Side-chain swaps in a nanobody against a lactoylglutathione lyase family enzyme

The target is a catechol 2,3-dioxygenase-like enzyme of the lactoylglutathione lyase family, or possibly one domain of it.

Target sequence: MDTASVRYFVHDVDSSVGFYTGHLGFEVAFRAAGGFAVLSRGPLRLLLSATGGSGGATRPAADGRRPGPGGWNRIQISVDDLDGVVDELRSAGADFRNEIVVGNGGRQILLDDPSGNPVELFEPAAR

Starting nanobody (VHH) sequence: QLQLVESGGGLVQPGGSLRLSCEASGFTLIFSVMGWYRQAPGKQRELVAYILGEGYKEYADSVKGRFTISRDNAKNTVYLQMNSLRPEDTAIYYCAKARMRDGGPYVSYWGKGTPVTVSS

The two are predicted to dock like this:
């Protein structure tokens, strides 16, 4: 069974690896010179590609547009203690796009990684 | 409380150098996007440089090759080394905590500013 991956473009791979491994429970699966890393968290594989790097994924589109971080499409990470994780990340200088939102399935907030990619933190409701 | 305190400004002759410091409190710099902005008399505040991590830095065209941004996470401090100063560099310089958005850094918190005057 093949694993699907998500690719995030980042401005700085080293600081991005620290962000995901230090606070979000990711581990390094692979790291290459030249601005590329693969992180894993359970079944999720997250590819980090430096903007302006030499890899194929960083090449311009046919119309000249270049890949970059940002947007609204995001990975979602389930956490047990959303308030605690948010407090820790704020203390480390991370930024959020909103405040905690209460929904039908639990609570969520939209985190920015250091390059401005969105990461959704989700705390499922108790059963 | 978030606080950014700039220092190192002053009067300097053209061609001289200054090193600005910005000490942060209330958060650590490790995942922050930090920047320096300046506002000359009668002008709008403009980006000078920003830093993300230890390796990613961007500069305004007017300062490239003359200014260097850096950070020291242990001291929770961001620096701006300004070399080959010109009279047009005269401004109040502001440290800023920012976030990355489409189009570059978007400031979420400003320091108080430190004045720099370049004149004979």
């Amino acid at each position: 069974m093949d694993t699907a991956s998500v690719r995030y473009f980042v401005h700085d791979v080293d600081s991005s690896v620290g962000f995901y491994t230090g606070h979000l429970g990711f581990e390094v699966a692979f790291r290459a010179a030249g601005g590329f890393a693969v992180l894993s968290r359970g079944p999720l594989r997250l590819l980090l590609s430096a903007t302006g790097g030499s890899g194929g994924a960083t090449r311009p589109a046919a119309d000249g547009r270049r890949p970059g971080p940002g947007g609204w499409n995001r990975i979602q990470i389930s956490v047990d203690d959303l308030d605690g994780v948010v407090d820790e990340l704020r203390s480390a200088g991370a930024d959020f796009r909103n405040e905690i939102v209460v929904g039908n399935g639990g609570r969520q907030i939209l985190l920015d990684d250091p390059s401005g990619n969105p990461v959704e933190l989700f705390e499922p409701a108790a059963r | 409380q978030l606080q950014l305190v700039e220092s190192g400004g002053g009067l300097v002759q053209p061609g001289g150098s200054l090193r600005l410091s910005c000490e942060a409190s209330g958060f650590t710099l490790i995942f922050s996007v930090m920047g320096w902005y300046r506002q000359a008399p009668g002008k709008q505040r403009e980006l000078v440089a920003y830093i993300l991590g230890e390796g990613y830095k961007e500069y305004a065209d007017s300062v490239k090759g003359r200014f260097t941004i850096s950070r020291d996470n242990a001291k929770n401090t961001v620096y701006l080394q300004m070399n080959s100063l010109r009279p047009e560099d005269t401004a109040i310089y502001y440290c800023a905590k920012a976030r990355m958005r489409d189009g570059g850094p978007y400031v979420s918190y400003w320091g108080k500013g430190t004045p720099v005057t370049v004149s004979s």

Numbering is sequential along each chain. The site on the target includes helix residues Ser15, Gly18, Phe19, His23, Ser91 and Ala92, strand residue Asp112, and loop residues His11, Asp12, Gly93, Asp95, Arg97, Pro114 and Ser115.

All structures and outcomes here are computed predictions, and none has been measured. Each trial makes swaps in the reference, the best binder so far. The first reference is the starting nanobody, which the model cannot place reliably on the target.

1. By the model's reckoning, the Gly55→Ser variant is a stronger binder than the reference. The complex now has a defined pose, in which Ser55 of CDR2 hydrogen-bonds to target Asp12. A small hydroxyl suits a carboxylate, and it may anchor the loop as glycine cannot. The swap is kept.

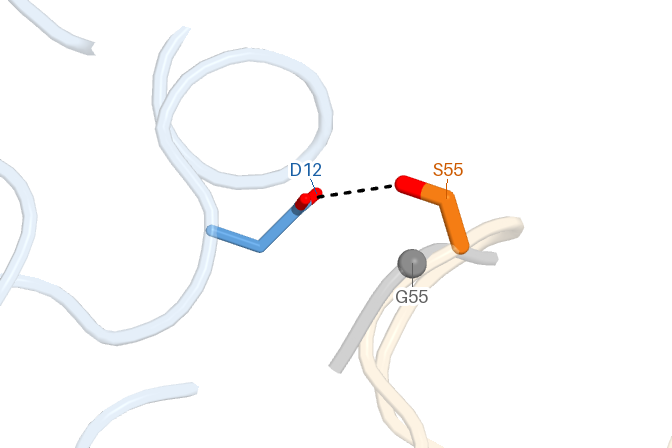
Gly55→Ser beside target Asp12, with the old residue in gray, the new one in orange and the target in blue. Each close-up shows one of several predicted models, with close polar atoms joined by dashes; a bond that most other predictions lack is treated as absent in the text.

2. The short version for Phe31→Tyr/Tyr56→His/Glu58→Lys: better predicted binding. In CDR1, Tyr31 keeps the old ring's packing on target Gly18, Phe19 and His23, loses Ala92 and adds a hydrogen bond to the Gly18 backbone. In CDR2, His56 still rests on target His11 but leaves Asp12, and neither residue at 58 makes a lasting contact. The new hydrogen bond is a plausible cause, though this trial cannot separate the swaps. All three carry forward.

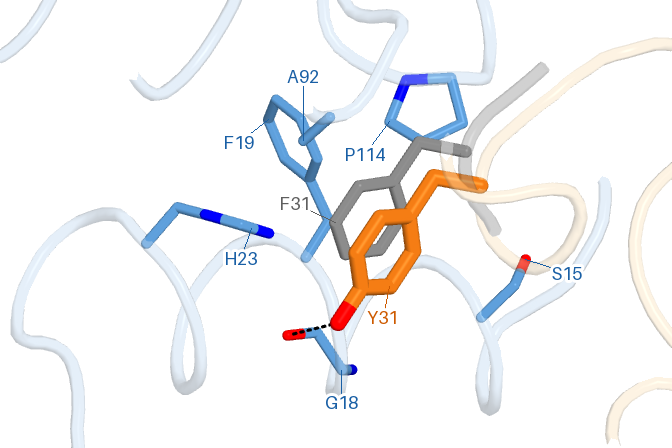
Phe31→Tyr among target Gly18, Phe19, His23 and Ala92.

3. Taken alone, the Ile30→Pro/His56→Tyr variant may well bind as tightly as the reference, the model suggests. Pro30 gives up isoleucine's faint contact between CDR1 and target Ser15. Tyr56 keeps the packing on target His11, adds a hydrogen bond to it and reaches Asp12. These changes may be minor or may cancel. The reference stays.

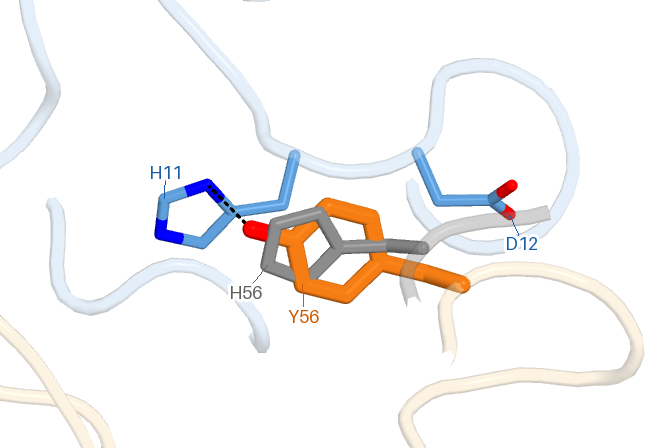
His56→Tyr beside target His11 and Asp12.

4. By the model's reckoning, Leu52→Phe/Met100→Tyr gives a far weaker binder than the reference. Leu52 in CDR2 lies against target His11 and Pro114, and Met100 in CDR3 against His11 and Ser115. With both replaced, no reliable pose remains. Rigid rings may crowd His11 where aliphatic chains fit, but neither swap can be blamed alone. Both are dropped.

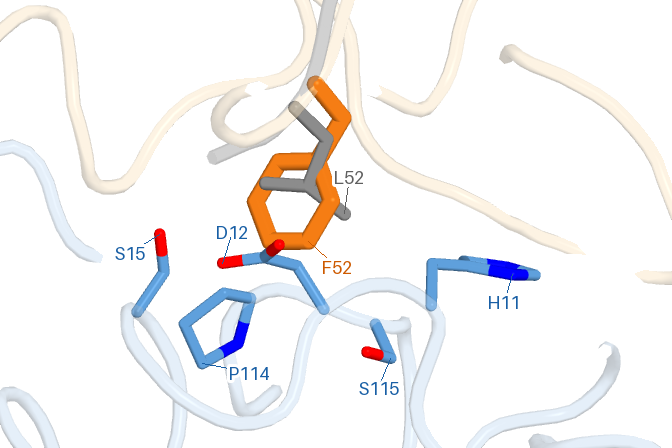
Leu52→Phe near target His11, Asp12, Pro114 and Ser115.

5. The short version for Tyr31→Phe/Leu52→Phe/Ser55→Gly: much worse predicted binding. The swaps remove the hydroxyls at positions that bond to the target's Gly18 backbone and Asp12, and enlarge the side chain facing His11 and Pro114. The model no longer settles on a complex, perhaps through both lost polar anchors and added bulk. None is kept.

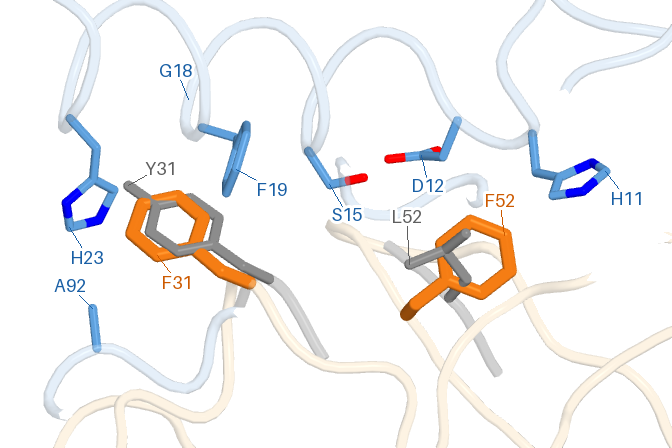
Tyr31→Phe/Leu52→Phe with target His11, Asp12, Gly18, Phe19 and His23.

6. Taken alone, His56→Tyr is expected to leave binding about as tight as in the reference. Either ring packs against target His11, and tyrosine also hydrogen-bonds to it. That bond may only repay the cost of taking its partners out of water. The result also suggests that Pro30 is close to neutral in trial 3. The reference is unchanged.

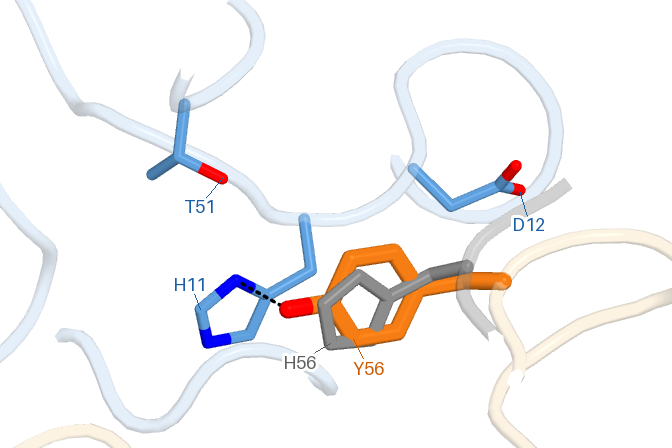
His56→Tyr with target His11, Asp12 and Thr51.

7. The model reckons the Tyr31→Ala/Gly53→His variant a far weaker binder than the reference. Alanine removes the ring that covers target Gly18, Phe19 and His23, while histidine adds bulk in CDR2 where Gly53 only grazes target Asp12 and Ser15. Either a gap or a clash could explain why no dependable pose emerges. The pair is discarded.

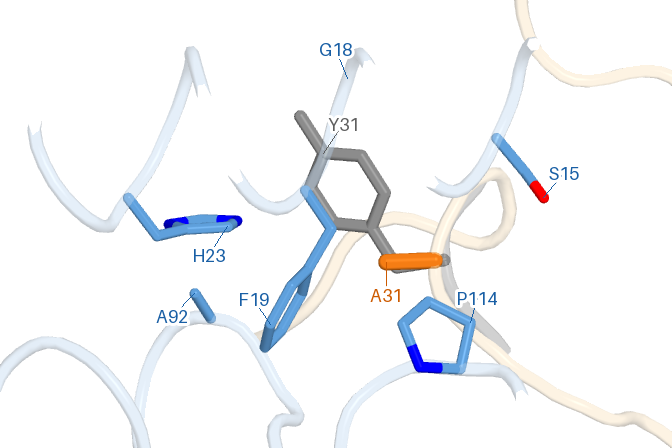
Tyr31→Ala facing target Gly18, Phe19, His23 and Ala92.

8. The short version for Met100→Gln: worse binding is predicted. Gln100 touches target His11 and Ser115 as methionine does, and even gains a hydrogen bond to His11. Partly burying an amide probably costs more than that bond returns, whereas the less polar thioether sheds water easily. Met100 stays.

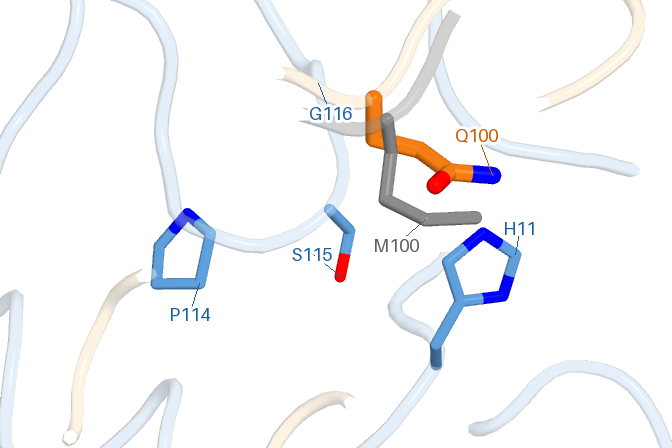
Met100→Gln near target His11, Pro114, Ser115 and Gly116.

9. Taken together, His56→Tyr/Ala98→Leu may well tighten binding over the reference, according to the model. Tyr56 again adds a hydrogen bond to its packing on target His11. In CDR3, Leu98 only brushes target Asp95, as alanine does, and binder Arg99 loses its packing there. Since Tyr56 alone is neutral in trial 6, the gain seems to need Leu98, though the contacts do not show why. Both swaps enter the reference.

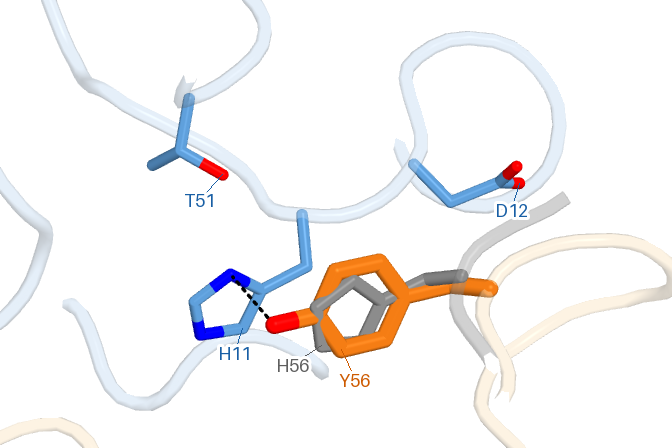
His56→Tyr next to target His11, Asp12 and Thr51.

10. By the model's reckoning, the Tyr31→Phe/Leu52→Phe/Arg101→Gly variant is a far weaker binder than the reference. Phe31 loses the hydrogen bonds that Tyr31 now makes to target Gly18 and His23, along with contact to Ala92. Gly101 in CDR3 gives up a salt bridge to target Asp112, though it also removes a like charge near Arg97. Phe52 spreads onto target Asp12 and Ser15, and binder Arg99 returns to Asp95. The added packing apparently cannot replace the polar contacts, or is itself a strain. The reference holds.

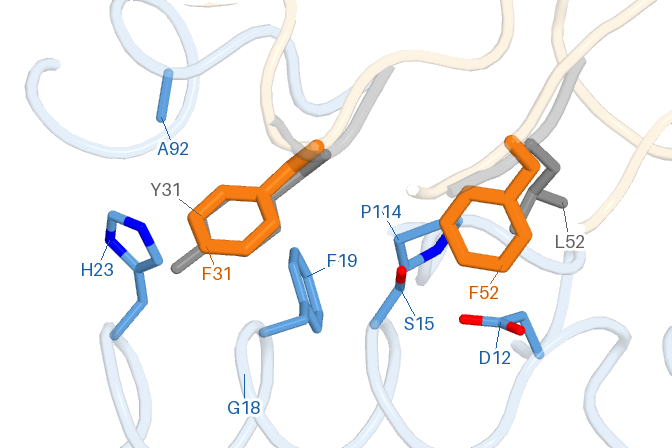
Tyr31→Phe/Leu52→Phe with target Asp12, Ser15, Gly18, His23 and Pro114.

11. Taken as a whole, the Thr28→Gln/Leu52→Arg/Tyr56→Leu variant is predicted to bind far less tightly than the reference. Beforehand, Thr28 in CDR1 pairs backbone to backbone with target Ser91, Leu52 packs against His11 and Pro114, and Tyr56 bonds to His11. Afterward the binder cannot be placed with confidence. A charge in leucine's nonpolar seat is one possible cause, but no swap is isolated. None carries forward.

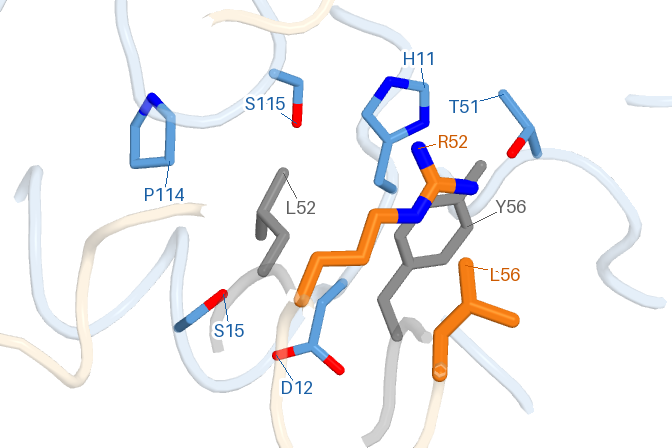
Leu52→Arg/Tyr56→Leu around target His11, Asp12 and Pro114.

12. The short version for Tyr31→Phe/Val33→Ala/Ser55→Gly: worse modelled binding. Position 31 again loses its hydrogen bonds to target Gly18 and His23 and its contact with Ala92. Ala33 in CDR1 lacks valine's light touch on target Pro114, and Gly55 lets go of Asp12. Binder Arg99 regains target Asp95, which seems too little to offset these losses. The swaps are dropped.

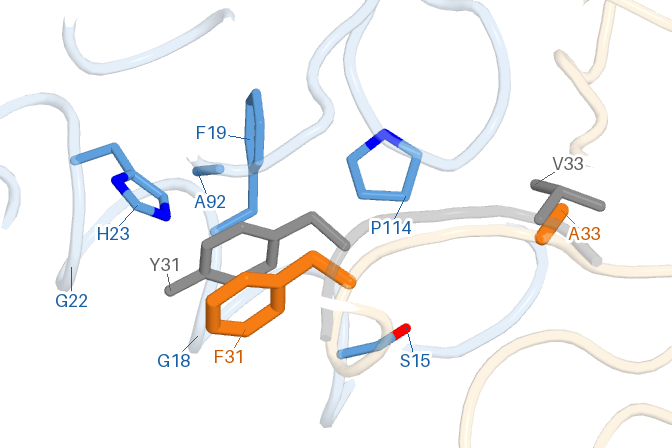
Tyr31→Phe/Val33→Ala with target Gly18, Phe19, His23 and Pro114.

13. The model reckons the Lys97→Tyr variant a far weaker binder than the reference. Lys97 in CDR3 lies against target Gly93, hydrogen-bonds to its backbone and forms a salt bridge with Asp95. Tyrosine has neither the charge nor the flexibility, and this swap alone leaves no reliable pose. Lys97, which stays, therefore looks like an anchor.

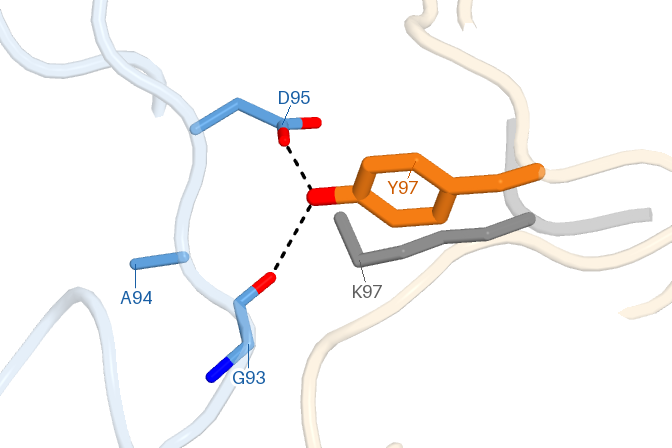
Lys97→Tyr beside target Gly93, Ala94 and Asp95.

14. The short version for Phe27→Leu/Leu29→Phe/Val33→Arg, all in CDR1: better predicted binding. Where valine only grazes target Pro114, Arg33 hydrogen-bonds to that residue's backbone and to His11. Leu27 trades packing on target Gly93 for light contact along Ser91 to Gly93, and position 29 has no lasting contact either way. Nearby, binder Thr28 moves its backbone bond from target Ser91 to Ala92, while Tyr31 gains target Ser15 and Pro114 but loses Ala92 and the Gly18 hydrogen bond. Arginine's reach and donor groups may explain the gain, but so may a reseated loop. All three are kept.

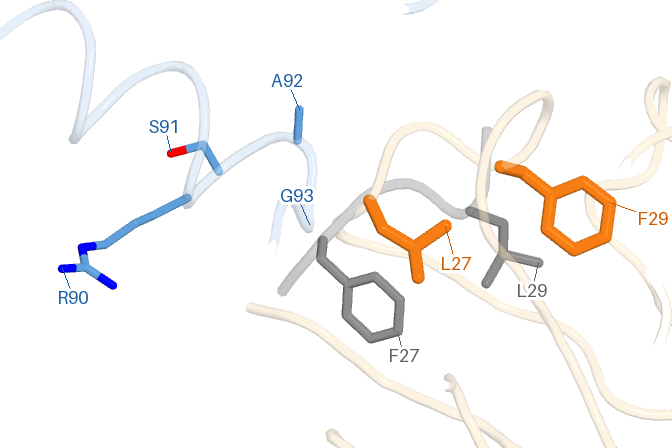
Phe27→Leu/Leu29→Phe near target Arg90, Ser91, Ala92 and Gly93.

15. Taken alone, the Ile30→Ser variant may well bind more tightly than the reference, by the model's estimate. Both side chains merely skim target Ser15, so the contacts do not explain the result. A small polar residue may suit this spot better than nonpolar isoleucine or proline. Ser30 joins the reference.

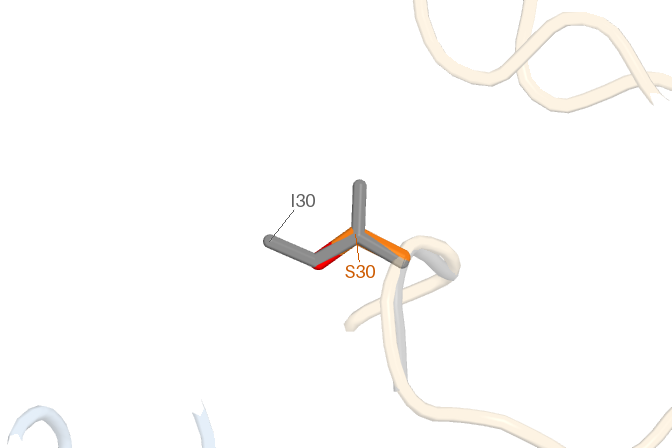
Ile30→Ser, with no target residue near enough to draw.

16. By the model's reckoning, the Tyr31→Phe variant is a weaker binder than the reference. The ring still covers target Gly18, Phe19 and His23, but the hydrogen bond to His23 and the packing on Ser15 and Pro114 disappear. This swap isolates the hydroxyl, which probably both bonds to the target and positions the ring. Tyr31 stays.

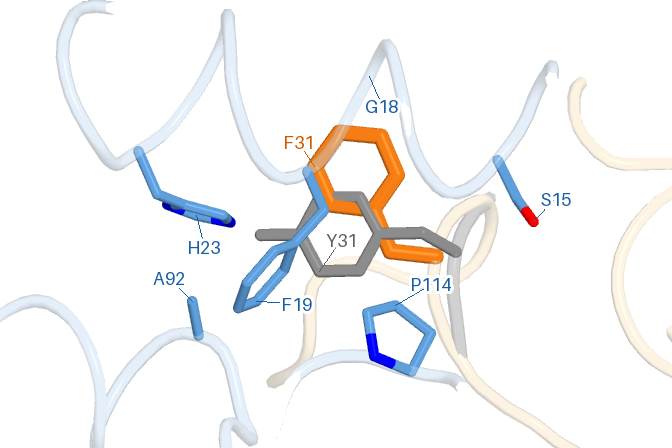
Tyr31→Phe among target Ser15, Gly18, Phe19, His23 and Pro114.

The best design overall comes from trial 15. It carries Phe27→Leu/Leu29→Phe/Ile30→Ser/Phe31→Tyr/Val33→Arg/Gly55→Ser/Glu58→Lys/Ala98→Leu, with position 56 back at its original tyrosine. Its interface is modelled with confidence, and it is predicted to bind far better than the start.

Final sequence: QLQLVESGGGLVQPGGSLRLSCEASGLTFSYSRMGWYRQAPGKQRELVAYILGESYKKYADSVKGRFTISRDNAKNTVYLQMNSLRPEDTAIYYCAKLRMRDGGPYVSYWGKGTPVTVSS

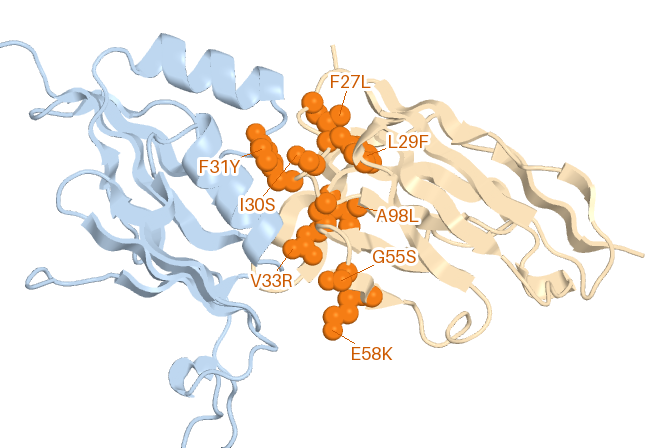
The whole final complex, with the target in pale blue, the binder in pale orange and the side chains that differ from the start as orange spheres.

Against this target, the predictions most clearly favor three binder residues. Tyrosine at 31 lays a ring over target Gly18, Phe19 and His23 and offers a hydroxyl to His23. Lysine at 97 supplies a flexible positive charge for target Asp95 and the Gly93 backbone. Methionine at 100 provides pliable, nonpolar packing against target His11 and Ser115.

With less direct support, they favor arginine at 33 reaching target His11 and Pro114, leucine at 52 against Asp12 and Pro114, and a backbone at 28 placed to pair with Ala92. Tyrosine and histidine serve about equally at 56. Serine is favored at 30 and 55, although Ser55's early bond to target Asp12 is not among the final contacts. Binder Arg101 likewise ends up against target Arg97, a like charge, without its earlier salt bridge, so its value is uncertain.

The predictions disfavor losing the hydroxyl at 31, an aromatic ring in place of the charge at 97, and an amide at 100. Bulkier or charged residues at 52, and histidine at 53, also look risky, though they appear only alongside other swaps. An added hydrogen bond to target His11 is not by itself a sign of better predicted binding.